Target, an RNase H type-1 domain-containing protein (possibly one domain of it): MIYTNSDGGARGNPGPGAIGVIVREEGKILSKYSAHIGKLVTNNIAEYEALIKALELAAKYTKDEITCFLDSELVVNQLLGKYRVRNANLLPLFLKVQKLQENFKAIKYKHVSRWDKFQQIADELLNEEFDKG

Starting design, a 79-residue minibinder: QSLEEELDEIEEKYIEATDEDDRDLAASKLDALFGDRDPDLERQLRRIIEKFPKNKGSEEEREEIREEIKSLIRRLMNQ

This is the structural model for those sequences.
Amino acid sequence: MIYTNSDGGARGNPGPGAIGVIVREEGKILSKYSAHIGKLVTNNIAEYEALIKALELAAKYTKDEITCFLDSELVVNQLLGKYRVRNANLLPLFLKVQKLQENFKAIKYKHVSRWDKFQQIADELLNEEFDKG
Amino acid sequence: QSLEEELDEIEEKYIEATDEDDRDLAASKLDALFGDRDPDLERQLRRIIEKFPKNKGSEEEREEIREEIKSLIRRLMNQ
């Protein structure tokens, strides 16, 4: 079973943004990724960008079922259909995620605490990008 | 958690919101509860959200926003 953990954030919110992503087979980390994503983004934009990257990376490992973990209540519930996407800056990213999820036979989105051990790895990757300066 | 408790939490999140993300979350929760019952809800929420950048600092301004949110919630409850 392939899992992803993704985390995005901005300093200043809005402000400089970064993402951290892992792809794992349960407890085994298969891939780690981090990057800066722009100079003026919100935390929610960064969360979507992190998930988009996670889906792109996960597609290299499977076309079957995946589970994506995020610590964003808003993004998870938008993807589950519980919240409508009314923010014009988020809608294009939401639609891109919906397109990318078509690469998989099934996808699950789960909200996790930022204290989850795998979610903390994604958070550390994110923070390391900001530490590089 | 009762509906009344959930509405109190939503109201508090609006009042304490310091950025667009917090406002989006609070608005999304209210829209999930009432959005199908009031077709004007999106416009009212957008109007309230737009006031936050102008009203971050003063207690009087936050009280005005609090009263607008309370009035909106009361109207939604009494439809």

The site on the target combined helix residues Asn43, Asn44, Glu73, Leu74, Gln78 and Leu90 with loop residues Asn13, Thr42, Lys82, Tyr83, Arg84, Arg86 and Asn87. All structures and binding changes here were computed for each variant, not measured. Each mutation was made in the template, the best binder so far, and compared against it.

## Design 1: position 25

Lysine went in place of Leu25, a helix 2 residue that rested against the target's Glu73 and Leu74. With this mutation, predicted affinity fell sharply. No reliable pose emerged, and the template was kept. Lysine could in principle pair with Glu73, but its charge probably suited the nonpolar Leu74 poorly.

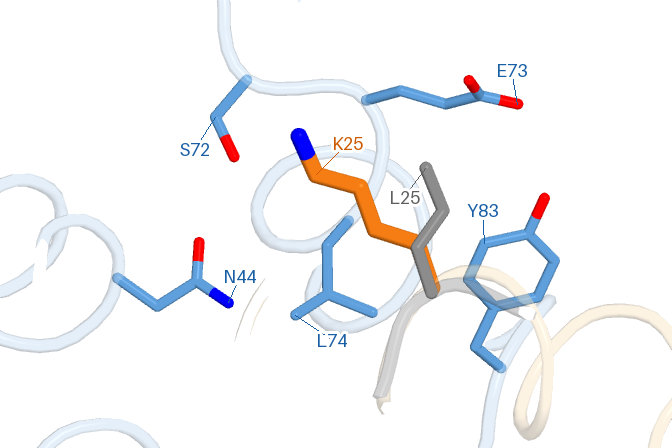
Lysine (orange) in place of Leu25 (gray), overlaid on the template's pose near target residues (blue) including Glu73 and Leu74. Throughout, dashed lines are the polar contacts of just the one model drawn; the text goes by what most predictions agree on, which may be fewer bonds.

## Design 2: position 19

This design had lysine in place of Asp19, a loop residue hydrogen-bonded to the target's Asn13. It was a predicted setback and was dropped. Its placement was uncertain, but lysine cannot accept a hydrogen bond as aspartate can.

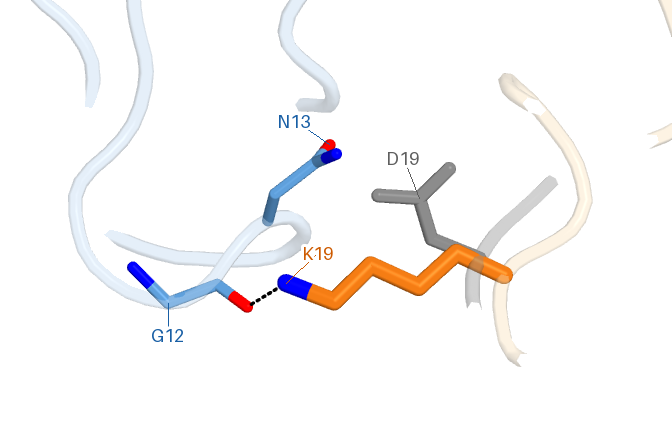
Lysine in place of Asp19, with the target's Gly12 and Asn13.

## Design 3: position 24

Tryptophan was put in place of Asp24, which hydrogen-bonded from helix 2 to the target's Asn87. The template remained by far the better predicted binder. The variant had no dependable pose, perhaps because a bulky ring could not stand in for a small acid.

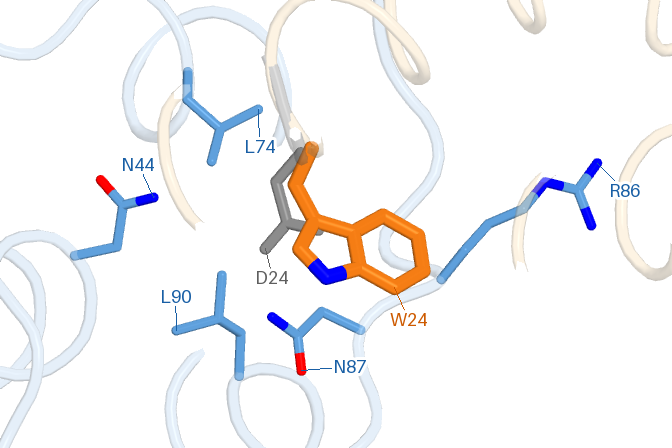
Tryptophan in place of Asp24, with the target's Leu74, Arg86 and Asn87.

## Design 4: position 19

Glutamate in place of Asp19 lengthened the side chain that bonded to the target's Asn13. The prediction was weaker binding, so aspartate stayed. No pose was trustworthy. Since both lysine and glutamate fared worse, short reach may have mattered beyond charge.

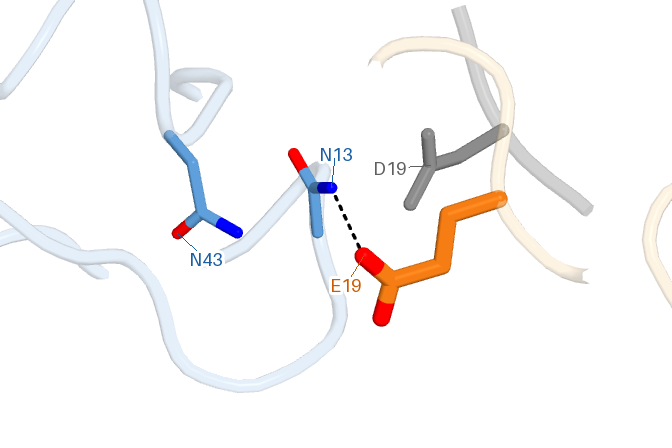
Glutamate in place of Asp19, with the target's Asn13 and Asn43.

## Design 5: position 29

Tyrosine went in place of Lys29, a helix 2 residue that formed a salt bridge with the target's Glu73 and lay against Tyr83. Modelled binding showed a large loss, and the mutation was discarded. The complex could not be placed reliably, plausibly because Glu73 had lost its positive partner.

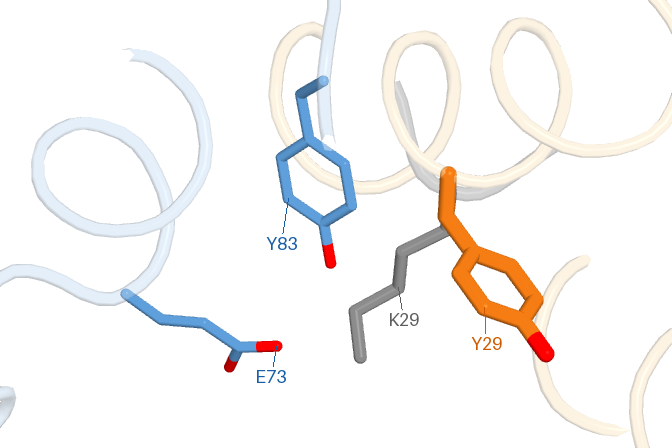
Tyrosine in place of Lys29, with the target's Glu73 and Tyr83.

## Design 6: position 50

This design had aspartate in place of Glu50, a helix 3 residue with no consistent target contact. Its predicted affinity increased, and it became the template.

Asp50 formed a salt bridge with the target's Arg86, so the shorter acid may have positioned its charge better. The binder's Arg46 also settled against the target's Arg84 despite their like charges. Meanwhile, the binder's Lys29 and Glu42 stopped packing against Tyr83 and Arg86, respectively.

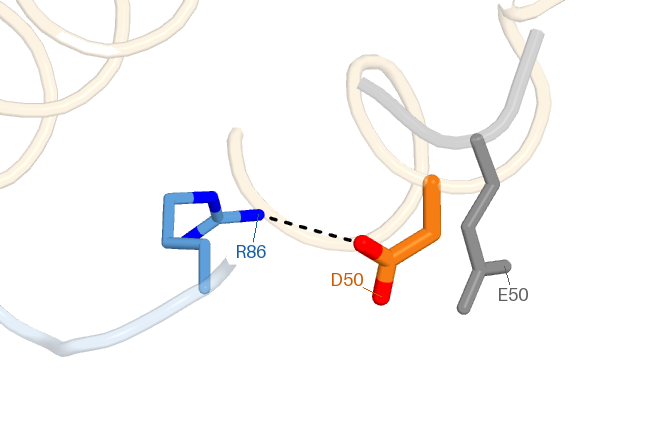
Aspartate in place of Glu50 near the target's Arg86, with the old binder overlaid on the new pose.

## Design 7: position 31

Glutamate was put in place of Asp31, which made salt bridges from helix 2 to the target's Arg84 and Arg86. With this mutation, predicted affinity rose, and it was carried forward alongside Asp50.

Glu31 paired with Arg84 and also lay against it, which its extra methylene probably allowed. The binder's Asp24 gave up the target's Asn87 for a salt bridge with Arg86 and packing against Leu74, while the binder's Glu20 met Thr42. In this template, Asp50 paired with Arg84. The gain may have come from this wider rearrangement.

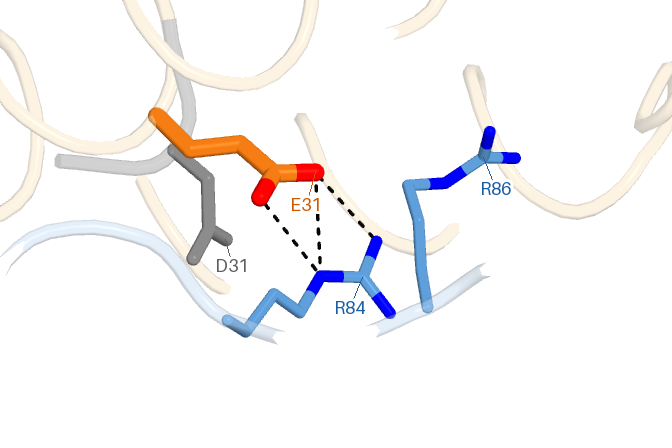
Glutamate in place of Asp31, with the target's Arg84 and Arg86.

## Design 8: position 24

Asparagine went in place of Asp24, which now touched the target's Leu74 and paired with Arg86. This was a major predicted setback and was not kept. No convincing pose was found. Asparagine is nearly the same size as aspartate, so the missing charge was the likely cause, consistent with the tryptophan result.

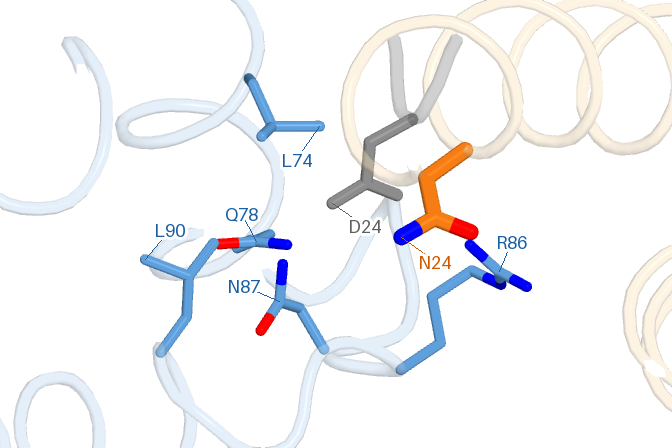
Asparagine in place of Asp24, overlaid on the template's pose near the target's Leu74, Arg86 and Asn87.

## Design 9: position 25

Lysine in place of Leu25 was tried on the updated template, where the leucine still sat against the target's Glu73 and Leu74. The template was predicted to bind far better and was retained. The pose was again unresolved, suggesting a preference for nonpolar packing on both backgrounds.

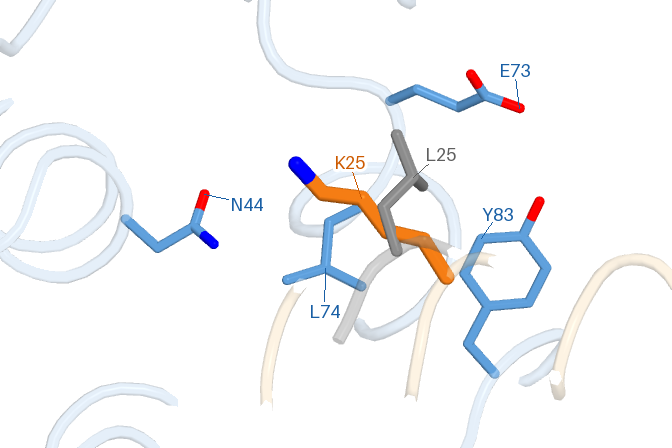
Lysine in place of Leu25, overlaid on the template's pose near the target's Glu73, Leu74 and Tyr83.

## Design 10: position 21

This design had serine in place of Asp21. From helix 2, the aspartate hydrogen-bonded to the target's Asn13, Asn44 and the backbone of Asn43, and also packed against Asn44. Binding was predicted to weaken greatly, so Asp21 stayed.

Ser21 only grazed those asparagines, and the binder's Glu20 lost contact with Thr42. A short hydroxyl probably could not replace a carboxylate that accepted hydrogen bonds from different directions.

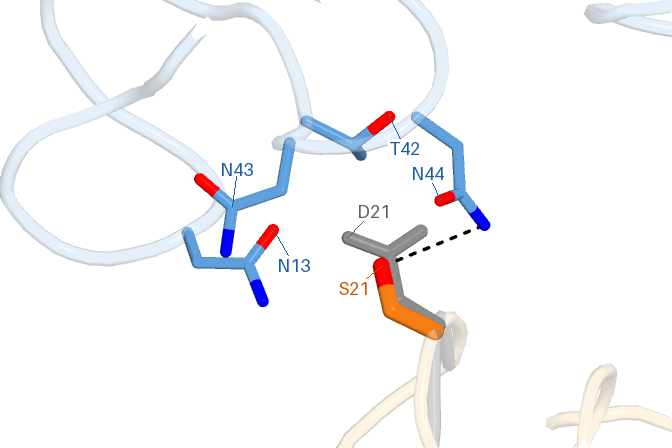
Serine in place of Asp21, with the target's Asn13, Thr42, Asn43 and Asn44.

## Design 11: position 28

Tyrosine was put in place of Ser28, which sat on helix 2 against the target's Tyr83. Computed binding showed a steep loss, and the template stood. The variant had no reliable pose, and its ring may simply have lacked room.

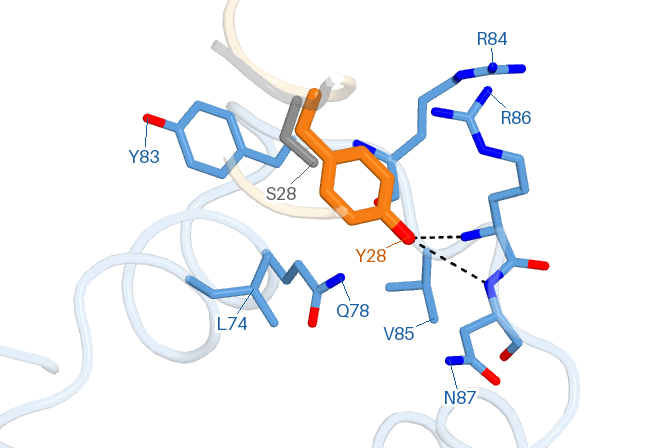
Tyrosine in place of Ser28, with the target's Leu74, Tyr83, Arg84 and Arg86.

## Design 12: position 50

Asparagine went in place of Asp50, the salt-bridge partner of the target's Arg84. Predicted affinity decreased, and the mutation was dropped.

Asn50 made no lasting contact. The binder's Asp24 returned to Asn87, leaving Leu74 and Arg86, and Glu31 stopped packing against Arg84. The charge at position 50 apparently helped hold the wider arrangement together.

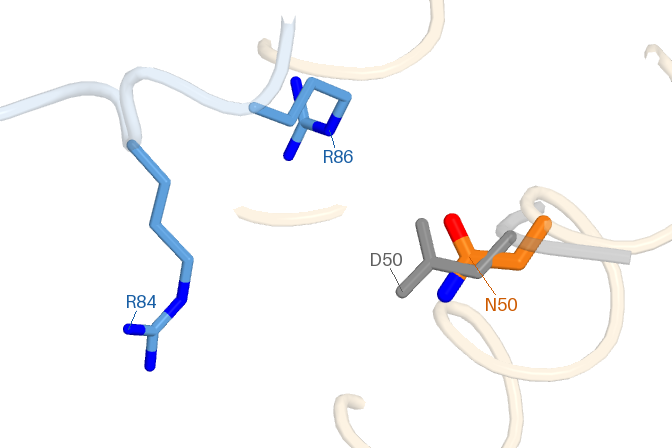
Asparagine in place of Asp50, with the target's Arg84 and Arg86.

## Design 13: position 50

Tyrosine in place of Asp50 exchanged the acid paired with the target's Arg84 for an aromatic ring. With it, predicted affinity fell, so aspartate was kept.

Tyr50 only brushed the target's Arg86, and the binder's Arg46 moved near that like charge. Asp24 again traded Leu74 and Arg86 for Asn87, and Glu20 left Thr42. Taken with glutamate and asparagine, this suggested that both charge and short length mattered here.

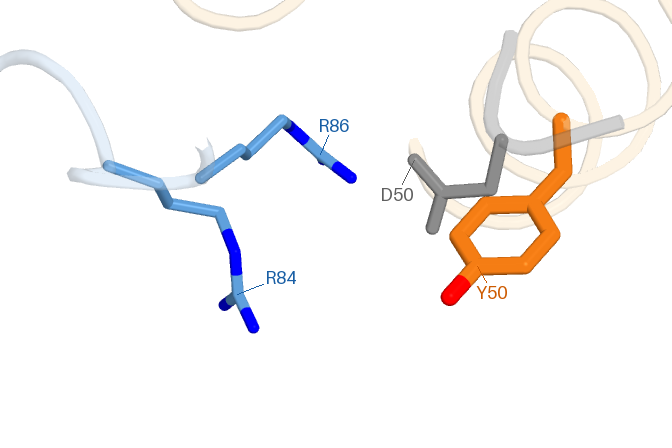
Tyrosine in place of Asp50, with the target's Arg84 and Arg86.

## Design 14: position 31

This design had asparagine in place of Glu31, which lay along the target's Arg84 and formed a salt bridge with it. It was a large predicted setback and was set aside. Its pose was uncertain. Asparagine fared much worse than glutamate, whereas aspartate had trailed less, pointing to charge as the main requirement.

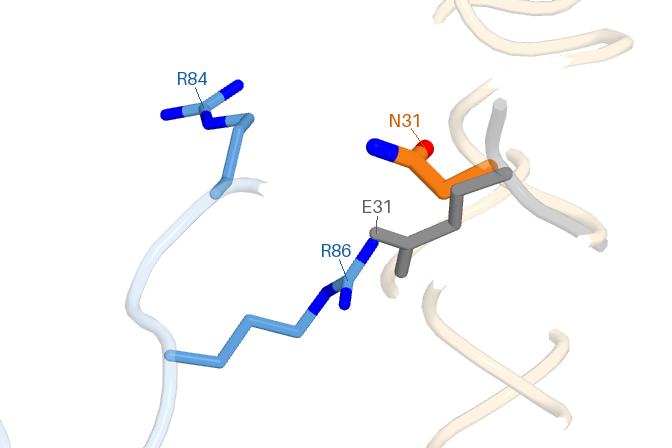
Asparagine in place of Glu31, with the target's Arg84 and Arg86.

## Design 15: position 29

Arginine was put in place of Lys29, which paired with the target's Glu73. The variant was predicted to outperform the template and replaced it.

Arg29 kept the same salt bridge, so the contacts alone did not explain the gain. Its broad guanidinium group may have engaged the carboxylate with better geometry.

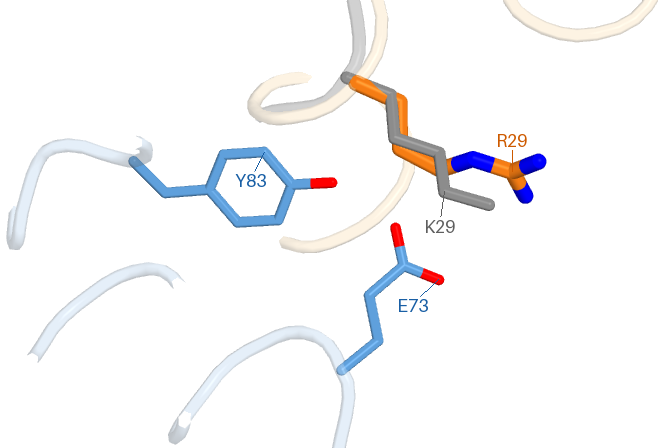
Arginine in place of Lys29, with the target's Glu73 and Tyr83.

## Design 16: position 28

Threonine in place of Ser28 added a methyl group to the residue touching the target's Tyr83. Binding was predicted to be much weaker, and serine stayed. No dependable pose emerged. As with tyrosine, crowding was a plausible cause, though threonine's branching also suits helices poorly.

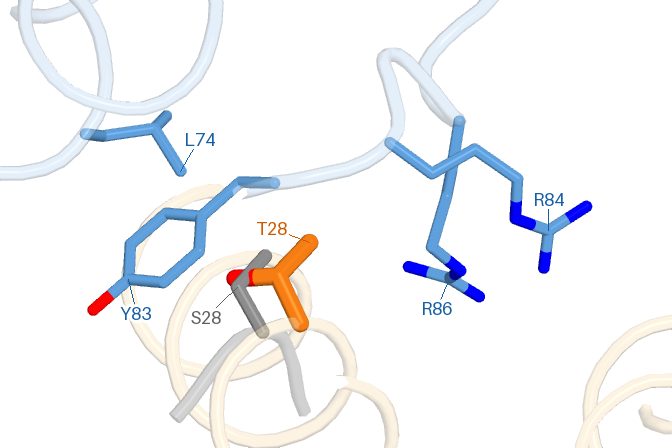
Threonine in place of Ser28, with the target's Leu74, Tyr83, Arg84 and Arg86.

## What the target wants

Design 15 was the best overall, carrying aspartate in place of Glu50, glutamate in place of Asp31 and arginine in place of Lys29. Its interface was modelled confidently, and it was predicted to bind far better than the starting design.

Final sequence: QSLEEELDEIEEKYIEATDEDDRDLAASRLEALFGDRDPDLERQLRRIIDKFPKNKGSEEEREEIREEIKSLIRRLMNQ

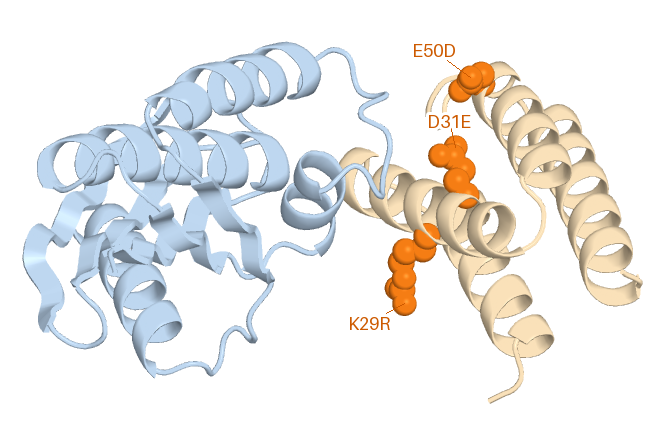
The final complex, with the target pale blue, the binder pale orange and the side chains that differ from the start as orange spheres.

The predictions favored a binder whose helix 2 carried most of the interface, supported by helix 3. Acids suited the target's loop arginines, with binder Asp24 facing Arg86, and Glu31 and Asp50 facing Arg84. The target's Glu73 favored a positive partner at position 29, preferably arginine. Binder Asp21 suited the cluster of Asn13, Asn43 and Asn44, Leu25 supplied nonpolar packing against Leu74, and the small Ser28 and Ala32 fitted against Tyr83.

The predictions argued against neutralizing the acids at 21, 24, 31 or 50, putting lysine at 25, removing the charge at 29, or enlarging Ser28. Aspartate was also preferred to longer residues at 19, although it made no steady contact in the final complex. Every predicted gain kept a side chain's charge while adjusting its length or shape.